Scientist: A glutamate sits on a helix amid the largely nonpolar side chains of this site, on a cytochrome c domain-containing protein from Betaproteobacteria. The binder is a 115-residue nanobody.

The target sequence is: MKRLFSQGLFAALALCAFSTSYAASSPEVEALVKEGHRLFTTEKFNGNGRVCETCHVAGGKTAGHLPNGKPMPSLMNAAAVFPRVRHGQVTSLEDQVRKCVGGAIEGTPPEYGSKELGALSVYITSLSEGKAIELGGTPQ

The starting nanobody is: QVQLQESGGGLVQAGGSLRLSCAVSGISIILRTMYWYRQAPGKQRELVAIIHAADLMIYADSAKGRFTISRDNTKNTVYLQMDNLKPEDTAVYYCNAIIDGREYWGQGTQVTVSS

Here is the predicted structure of the unmutated complex.
């Protein structure tokens, strides 16, 4: 009864089950994610000794703290809420990364178009893959 | 000076496809986040797709599964492939970049999907 096609579709679905071990992003993307994570956890940007992970705990995957101890949201889904508009000011993800480096870290923000800013942006974006776009949203 | 120029719009029947292009000059798009927006008549401009550094991509729900954002770094050009077009996709499509809080927009390209 229909087993023939269903079994054939099952074989194809079994191949789809193997595709749940999807090949990762391109090697170039994976390298940037790793470099972005390294920068996130270790780079001080010639600032006050803080790194991104000082405030964005657990690689940004859990809620963290501002320097004054107030809680702040995780970076999960953060890239998906950009560009963000607040008080008439538009902010890209890259703008926000540079603001955090110049602010909380008191460091030298990486320049637009640099590999450092790109790698950090790719790392943060990797935390949001598959999330819906949230226009005007705020990272929690 | 940064300039964005969209092309590839036009009239297409429902179910058809179009590829939009955004030629960028004055800056490199390498490792830079680029955006596609659209604005239908009488509606607010809405975000359709984002391509982040290293080609990580995010889509609005209305675009998922039908639209594909991409770029060619050697041509400094961003693309929006639109498949299975619907009349609801009728809009002016804009590419956009944001650098240091400043928005850069193209002039837009009209997409009209007839039933």
């Amino acid at each position: 009864m229909k087993r023939l096609f269903s079994q054939g579709l099952f074989a194809a679905l079994a191949l789809c089950a193997f595709s749940t071990s999807y090949a990762a992003s391109s090697p170039e993307v994976e390298a940037l994610v790793k470099e972005g994570h390294r920068l996130f956890t270790t780079e001080k940007f010639n600032g006050n000794g803080r790194v991104c992970e000082t405030c964005h705990v657990a690689g940004g995957k859990t809620a963290g703290h501002l320097p004054n101890g107030k809680p702040m949201p995780s970076l999960m889904n953060a890239a998906a809420v950009f560009p963000r508009v607040r008080h008439g000011q538009v902010t890209s993800l890259e703008d926000q990364v540079r603001k955090c480096v110049g602010g909380a870290i008191e460091g030298t923000p990486p320049e637009y178009g640099s590999k450092e800013l790109g790698a950090l942006s790719v790392y943060i974006t990797s935390l949001s893959e598959g999330k819906a776009i949230e226009l005007g949203g705020t990272p929690q | 000076q940064v300039q964005l120029q969209e092309s590839g719009g036009g009239l297409v029947q429902a179910g058809g496809s179009l590829r939009l292009s955004c030629a960028v000059s004055g800056i490199s798009i390498i490792l830079r986040t680029m955006y596609w927006y659209r604005q239908a008549p009488g509606k607010q401009r809405e975000l359709v797709a984002i391509i982040h550094a290293a080609d990580l991509m995010i889509y609005a729900d209305s675009a998922k599964g039908r639209f594909t954002i991409s770029r060619d770094n050697t041509k400094n050009t961003v693309y929006l492939q639109m498949d299975n077009l619907k009349p609801e996709d009728t809009a002016v499509y804009y590419c956009n970049a944001i650098i240091d809080g400043r928005e850069y927009w193209g002039q837009g390209t009209q997409v009209t999907v007839s039933s």

Colleague: That glutamate is the target's E94, with each chain numbered sequentially rather than by an antibody scheme. All structures and outcomes here are computed predictions, untested by experiment.

Scientist: Call the best design so far the template. In its CDR2, L56 rests against target V29, V122 and T125, and I58 against target I133. Does the L56P+I58V variant outperform it?

Colleague: No, it is predicted to underperform by a wide margin, with no reliable placement on the target. Proline may distort the loop, and both replacements trim nonpolar surface, but their effects can't be separated.

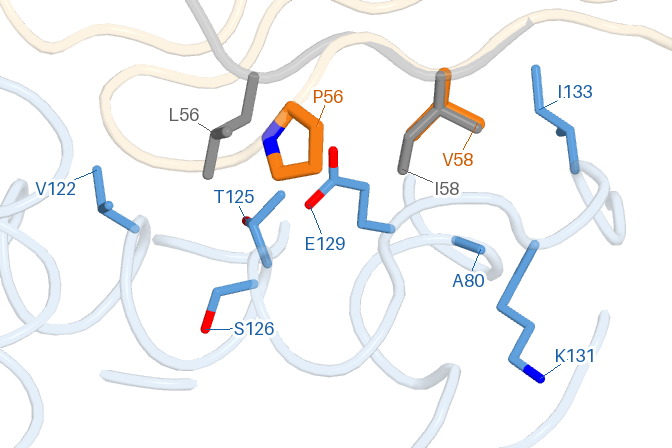
L56P+I58V near target V122, T125 and I133, with old side chains gray, new ones orange and target residues blue. These views use one predicted model apiece and draw its polar contacts as dashes; some don't hold up in repeat predictions, and the text doesn't count them.

Scientist: Binder Y35, in CDR1, touches target P83. In CDR3, D100 lies against target Y112 and makes backbone hydrogen bonds to it and to the similarly charged D95. How does Y35F+D100G affect affinity?

Colleague: Predicted affinity decreases. F35 still meets P83, G100 keeps the backbone bonds, and some contacts appear elsewhere, but position 100 stops packing against Y112. That loss or the missing tyrosine hydroxyl may outweigh any relief of charge repulsion.

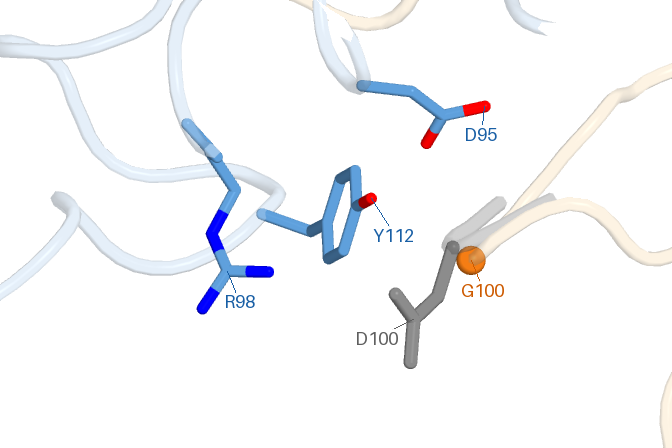
D100G with target D95, R98 and Y112.

Scientist: Would I regret ordering D100W, which puts a large ring where the aspartate meets target Y112?

Colleague: Probably, since modelled binding gets much worse. No convincing complex emerges; perhaps tryptophan is too bulky for a turn whose backbone lies so close to the target.

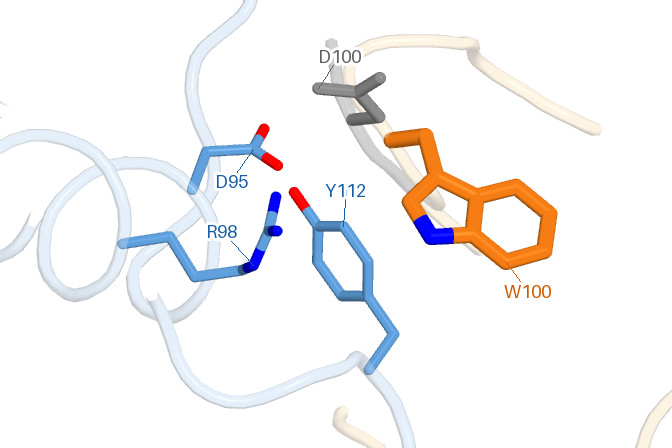
D100W beside target D95, R98 and Y112.

Scientist: Further along CDR3, E103 leans on target V90. Is E103A going to bind worse?

Colleague: No, about equally in the prediction, so the template stays. Alanine touches target P139 instead, which suggests the glutamate's contact with V90 contributes little.

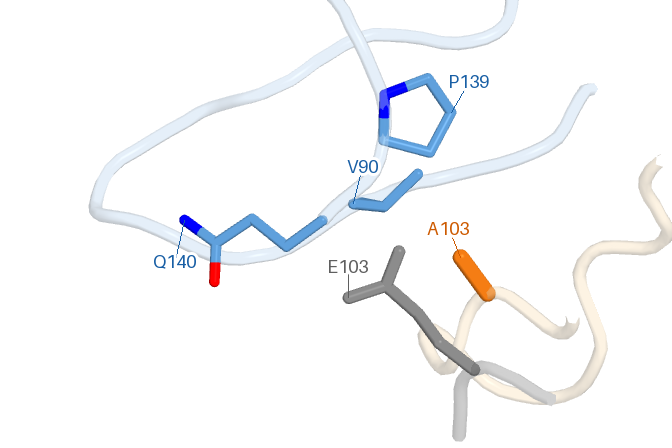
E103A with target V90, P139 and Q140.

Scientist: In CDR2, H52 contacts target T125, and A54 sits against target V29 and L32. Does H52W+A54E leave binding better or worse?

Colleague: Far worse, as computed, and the binder's position becomes uncertain. A charge facing that nonpolar helix surface could be costly, as could tryptophan's bulk.

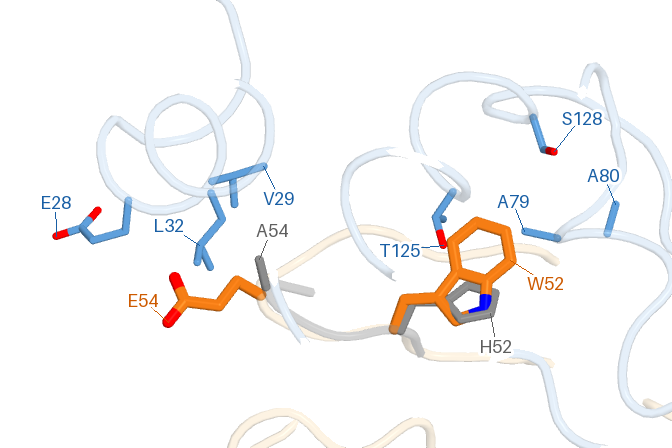
H52W+A54E near target V29, L32 and T125.

Scientist: Back at binder D100, beside target D95 and Y112, is the small, uncharged replacement D100T favourable?

Colleague: No, it is predicted to be unfavourable. Threonine only grazes those residues. Binder L31 loses target K115 and binder I99 loses Y112, though H52 gains target L93. With glycine and tryptophan also in losing variants, aspartate may suit this turn's shape despite its charge.

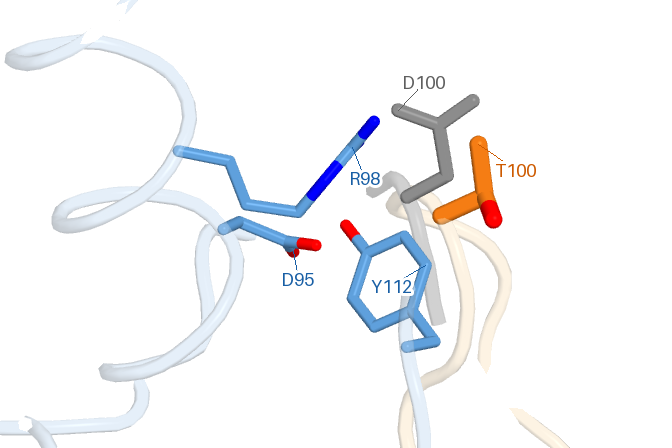
D100T with target D95, R98 and Y112.

Scientist: Binder R32 just brushes target E94, Y112 and G113, while Y35 meets target P83. Does R32K+Y35F outperform the template?

Colleague: No, it falls far short in the prediction and finds no dependable binding position. Both replacements are conservative, but they remove hydrogen-bonding groups that might support CDR1. The contacts don't explain so large a drop.

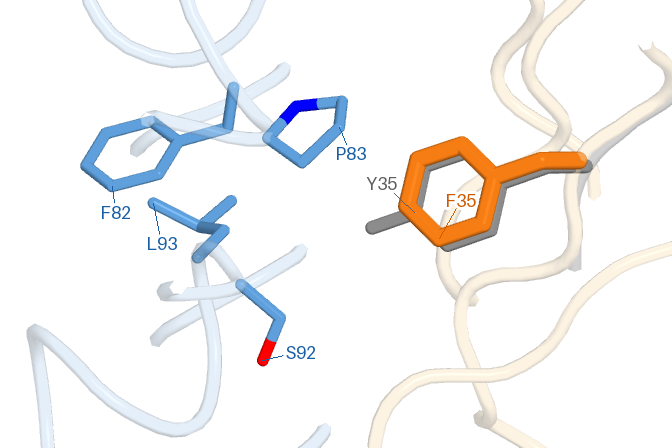
Y35F near target F82, P83, S92 and L93.

Scientist: Y35W+A54V enlarges the binder residue on target P83 and the one on target V29 and L32. What happens to affinity?

Colleague: It is expected to decrease. There is no trustworthy arrangement to inspect, so crowding at either position is only a guess.

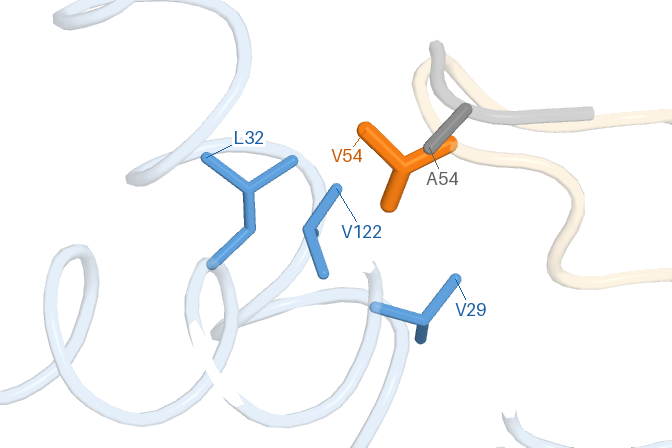
A54V with target V29, L32 and V122.

Scientist: Binder T33 hydrogen-bonds to target E94 through both backbone and side chain, and binder I99 touches target Y112. Would I regret ordering T33L+I99V?

Colleague: Probably; predicted binding gets worse, and the docking is unresolved. Leucine has no hydroxyl to offer E94, a plausible cause, although the shorter valine may contribute.

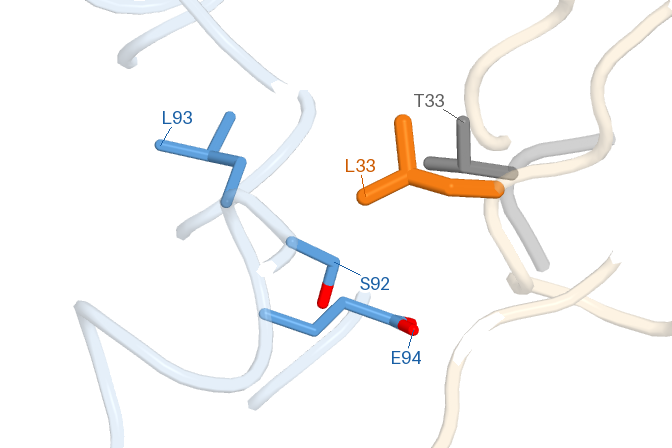
T33L beside target S92, L93 and E94.

Scientist: Is Y35F alone going to bind worse? It just removes the hydroxyl from the ring on target P83.

Colleague: Yes, worse by prediction, with no well-defined complex. This variant isolates the hydroxyl, which seems to matter, though packing against P83 doesn't explain why.

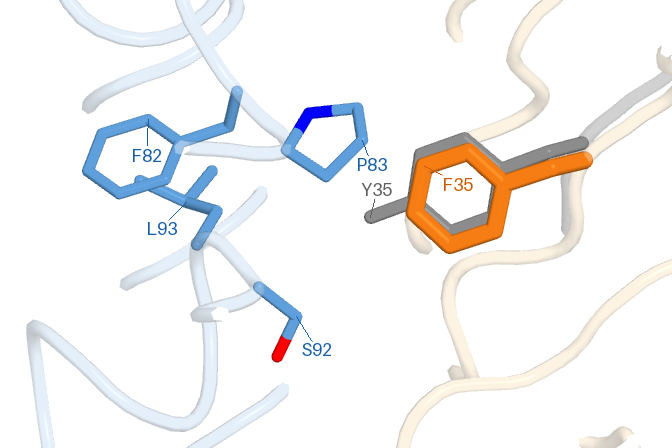
Y35F with target F82, P83, S92 and L93.

Scientist: T33S takes a methyl group off the binder residue bonded to target E94. Better or worse?

Colleague: Far better, as modelled, and it becomes the template. Serine keeps both hydrogen bonds while the nanobody shifts. Its L31 moves from target K115 to L32 and G118, and its L47 and I50 leave target I133 for P83. Dropping the methyl while keeping the hydroxyl may let the surfaces settle together more comfortably.

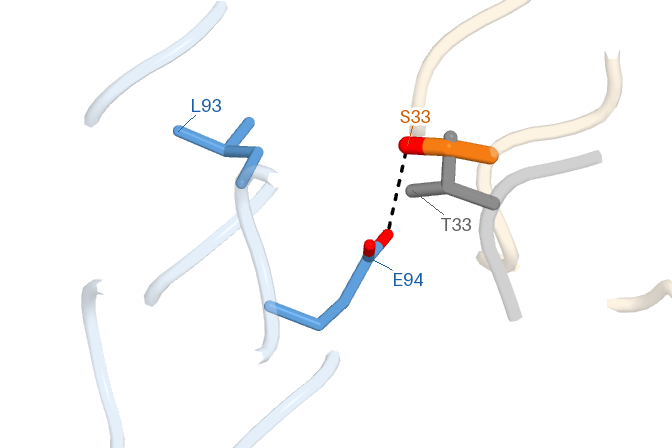
T33S with target L93 and E94.

Scientist: In this template, binder I50 lies against target P83 and L135, and Y35 also meets P83. Is Y35K+I50L favourable?

Colleague: No, it is computed to be strongly unfavourable, without a credible placement. Lysine puts a charge where a ring covered proline, which probably hurts, but leucine's different branching can't be excluded.

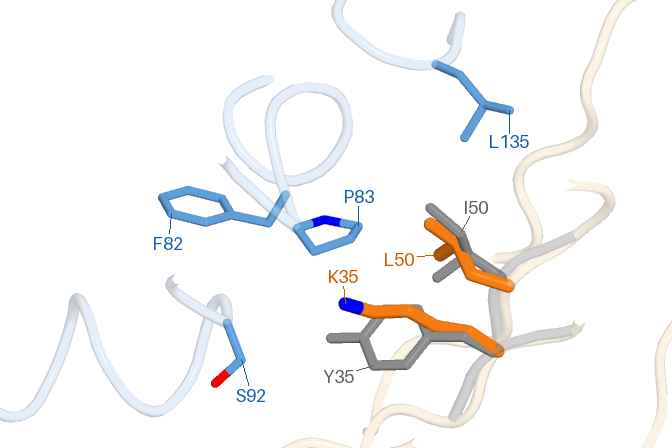
Y35K+I50L near target F82, P83 and L135.

Scientist: Binder H52 now touches target A79 and F82, and hydrogen-bonds to the A79 backbone. Does H52Y outperform the template?

Colleague: No, it underperforms badly in the prediction. Tyrosine keeps the A79 contacts and reaches target L93 and T125, but the binder moves. Its I50 trades target P83 and L135 for I133, and its A53 loses target S121. A larger, rigid ring may fit poorly, consistent with the earlier tryptophan variant.

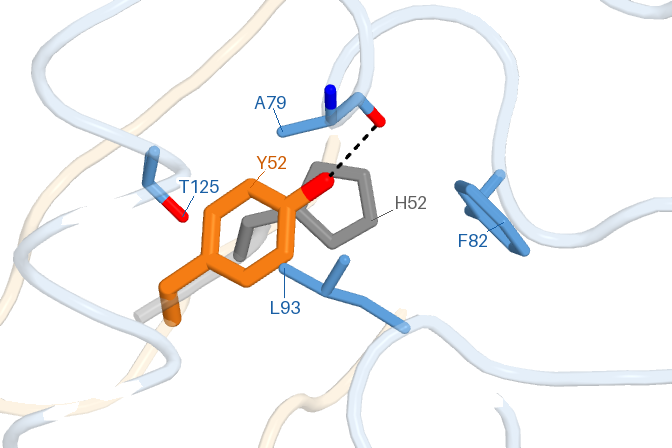
H52Y with target A79, F82, L93 and T125.

Scientist: What does H52R, at that same histidine by target A79 and F82, do to affinity?

Colleague: Predicted affinity increases, and R52 joins S33 in the template. Arginine forms a salt bridge with target E94, lies along L93 and T125, and hydrogen-bonds to T125. The binder shifts again: its L31 returns to target K115, its R32 settles on target Y112 and G113, and S33 loses its backbone bond to E94. A flexible chain with a positive tip appears to suit an acid with nonpolar neighbours.

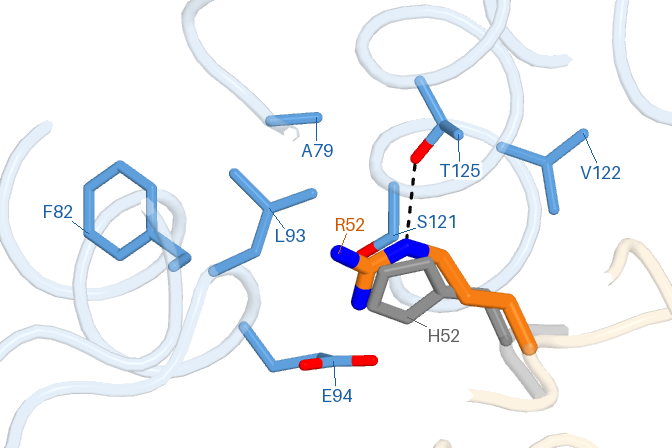
H52R among target A79, F82, L93, E94 and T125.

Scientist: With binder R32 on target Y112 and G113, and binder Y59 bonded backbone to backbone with target I133, would I regret ordering R32S+Y59F?

Colleague: Probably, as computed binding weakens. S32 hardly reaches G113, and F59 only skims I133. Either the lost arginine packing or the lost backbone bond could be responsible.

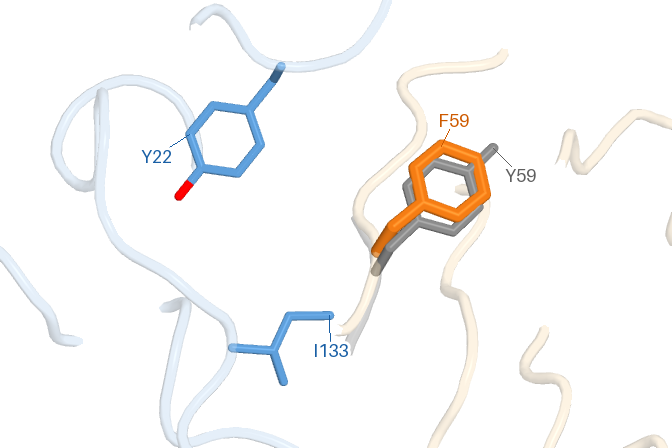
Y59F with target Y22 and I133.

Scientist: Binder I58 rests on target T125 and I133. Is I58N going to bind worse?

Colleague: Yes, it is expected to. Asparagine still touches I133 and bonds to the backbone of target K131, but binder R52 loses target L93 and the E94 salt bridge. Other hydrogen bonds appear, yet apparently don't compensate. A nonpolar residue here may help hold the arginine in place.

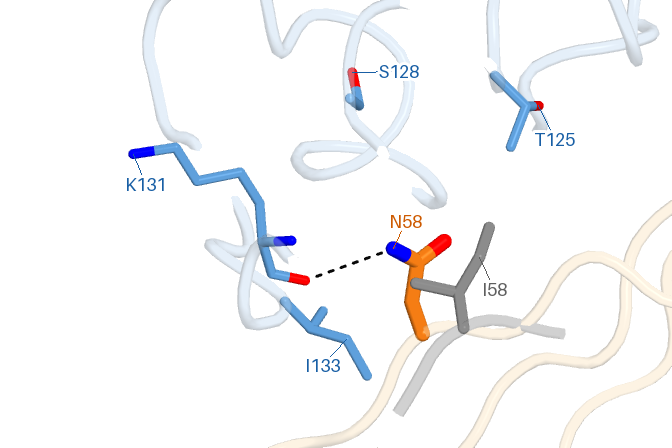
I58N near target T125, K131 and I133.

Scientist: Binder A54 contacts target E28, V29 and L32, while G101 in CDR3 makes backbone hydrogen bonds to target Q89 and D95. Does A54G+G101Q leave binding better or worse?

Colleague: Better in the prediction, so both enter the template. Q101 keeps those bonds, packs against target Q89, V90 and D95, and adds hydrogen bonds to T91, K99 and the V90 backbone. G54 has little contact left. Binder D100 is no longer close to D95's charge, and Y59 loses its bond to target I133. Glutamine's network could explain the gain, but neither replacement appears alone, so the credit stays open.

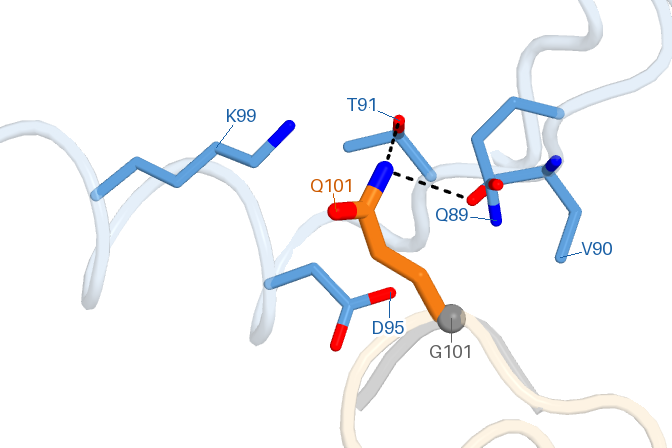
G101Q with target Q89, V90, T91, D95 and K99.

Scientist: Binder A53 sits against G118 in a target helix. Is A53T favourable?

Colleague: No, unfavourable as modelled. Threonine keeps G118 and adds target L32, and new contacts form elsewhere, but binder R32 comes off target Y112. The branched side chain may nudge the binder out of its better fit.

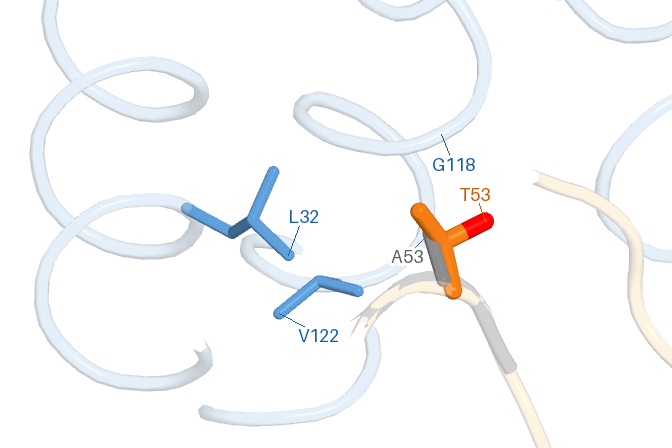
A53T beside target L32, G118 and V122.

Scientist: Which design comes out best overall?

Colleague: The one carrying T33S+H52R+A54G+G101Q, which is predicted to bind far better than the start, with a confidently modelled interface.

Its sequence is: QVQLQESGGGLVQAGGSLRLSCAVSGISIILRSMYWYRQAPGKQRELVAIIRAGDLMIYADSAKGRFTISRDNTKNTVYLQMDNLKPEDTAVYYCNAIIDQREYWGQGTQVTVSS

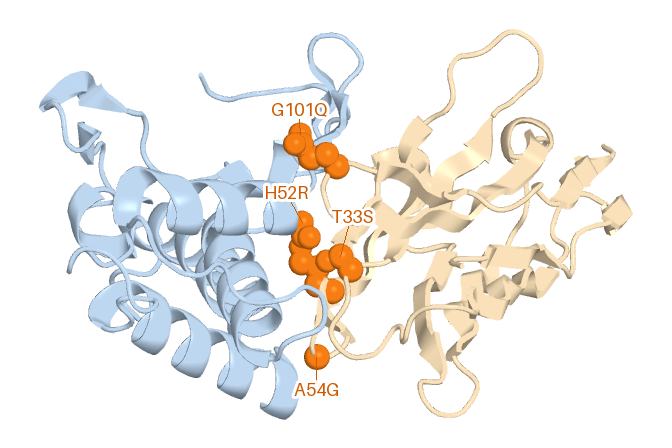
The whole final complex, with the target pale blue, the binder pale orange and side chains that differ from the start as orange spheres.

Scientist: So what does this target want from a binder?

Colleague: The predictions favour partners for target E94: a small hydroxyl side chain at binder position 33 and arginine at 52. Around them they favour nonpolar packing, with binder L56 on target V29, V122 and T125, binder L47, I50 and I58 on target I133, and binder Y35 and I98 on target P83. In CDR3 they favour keeping D100 against target Y112, and glutamine at 101 reaching the target's Q89 to T91 strand, though that is supported only together with glycine at 54.

They disfavour large aromatic rings at binder position 52, any of the tested substitutes for Y35 or D100, asparagine at 58 and threonine at 53. Proline at 56, leucine at 33, larger residues at 54 and loss of R32 also look risky, but that evidence comes only from paired replacements.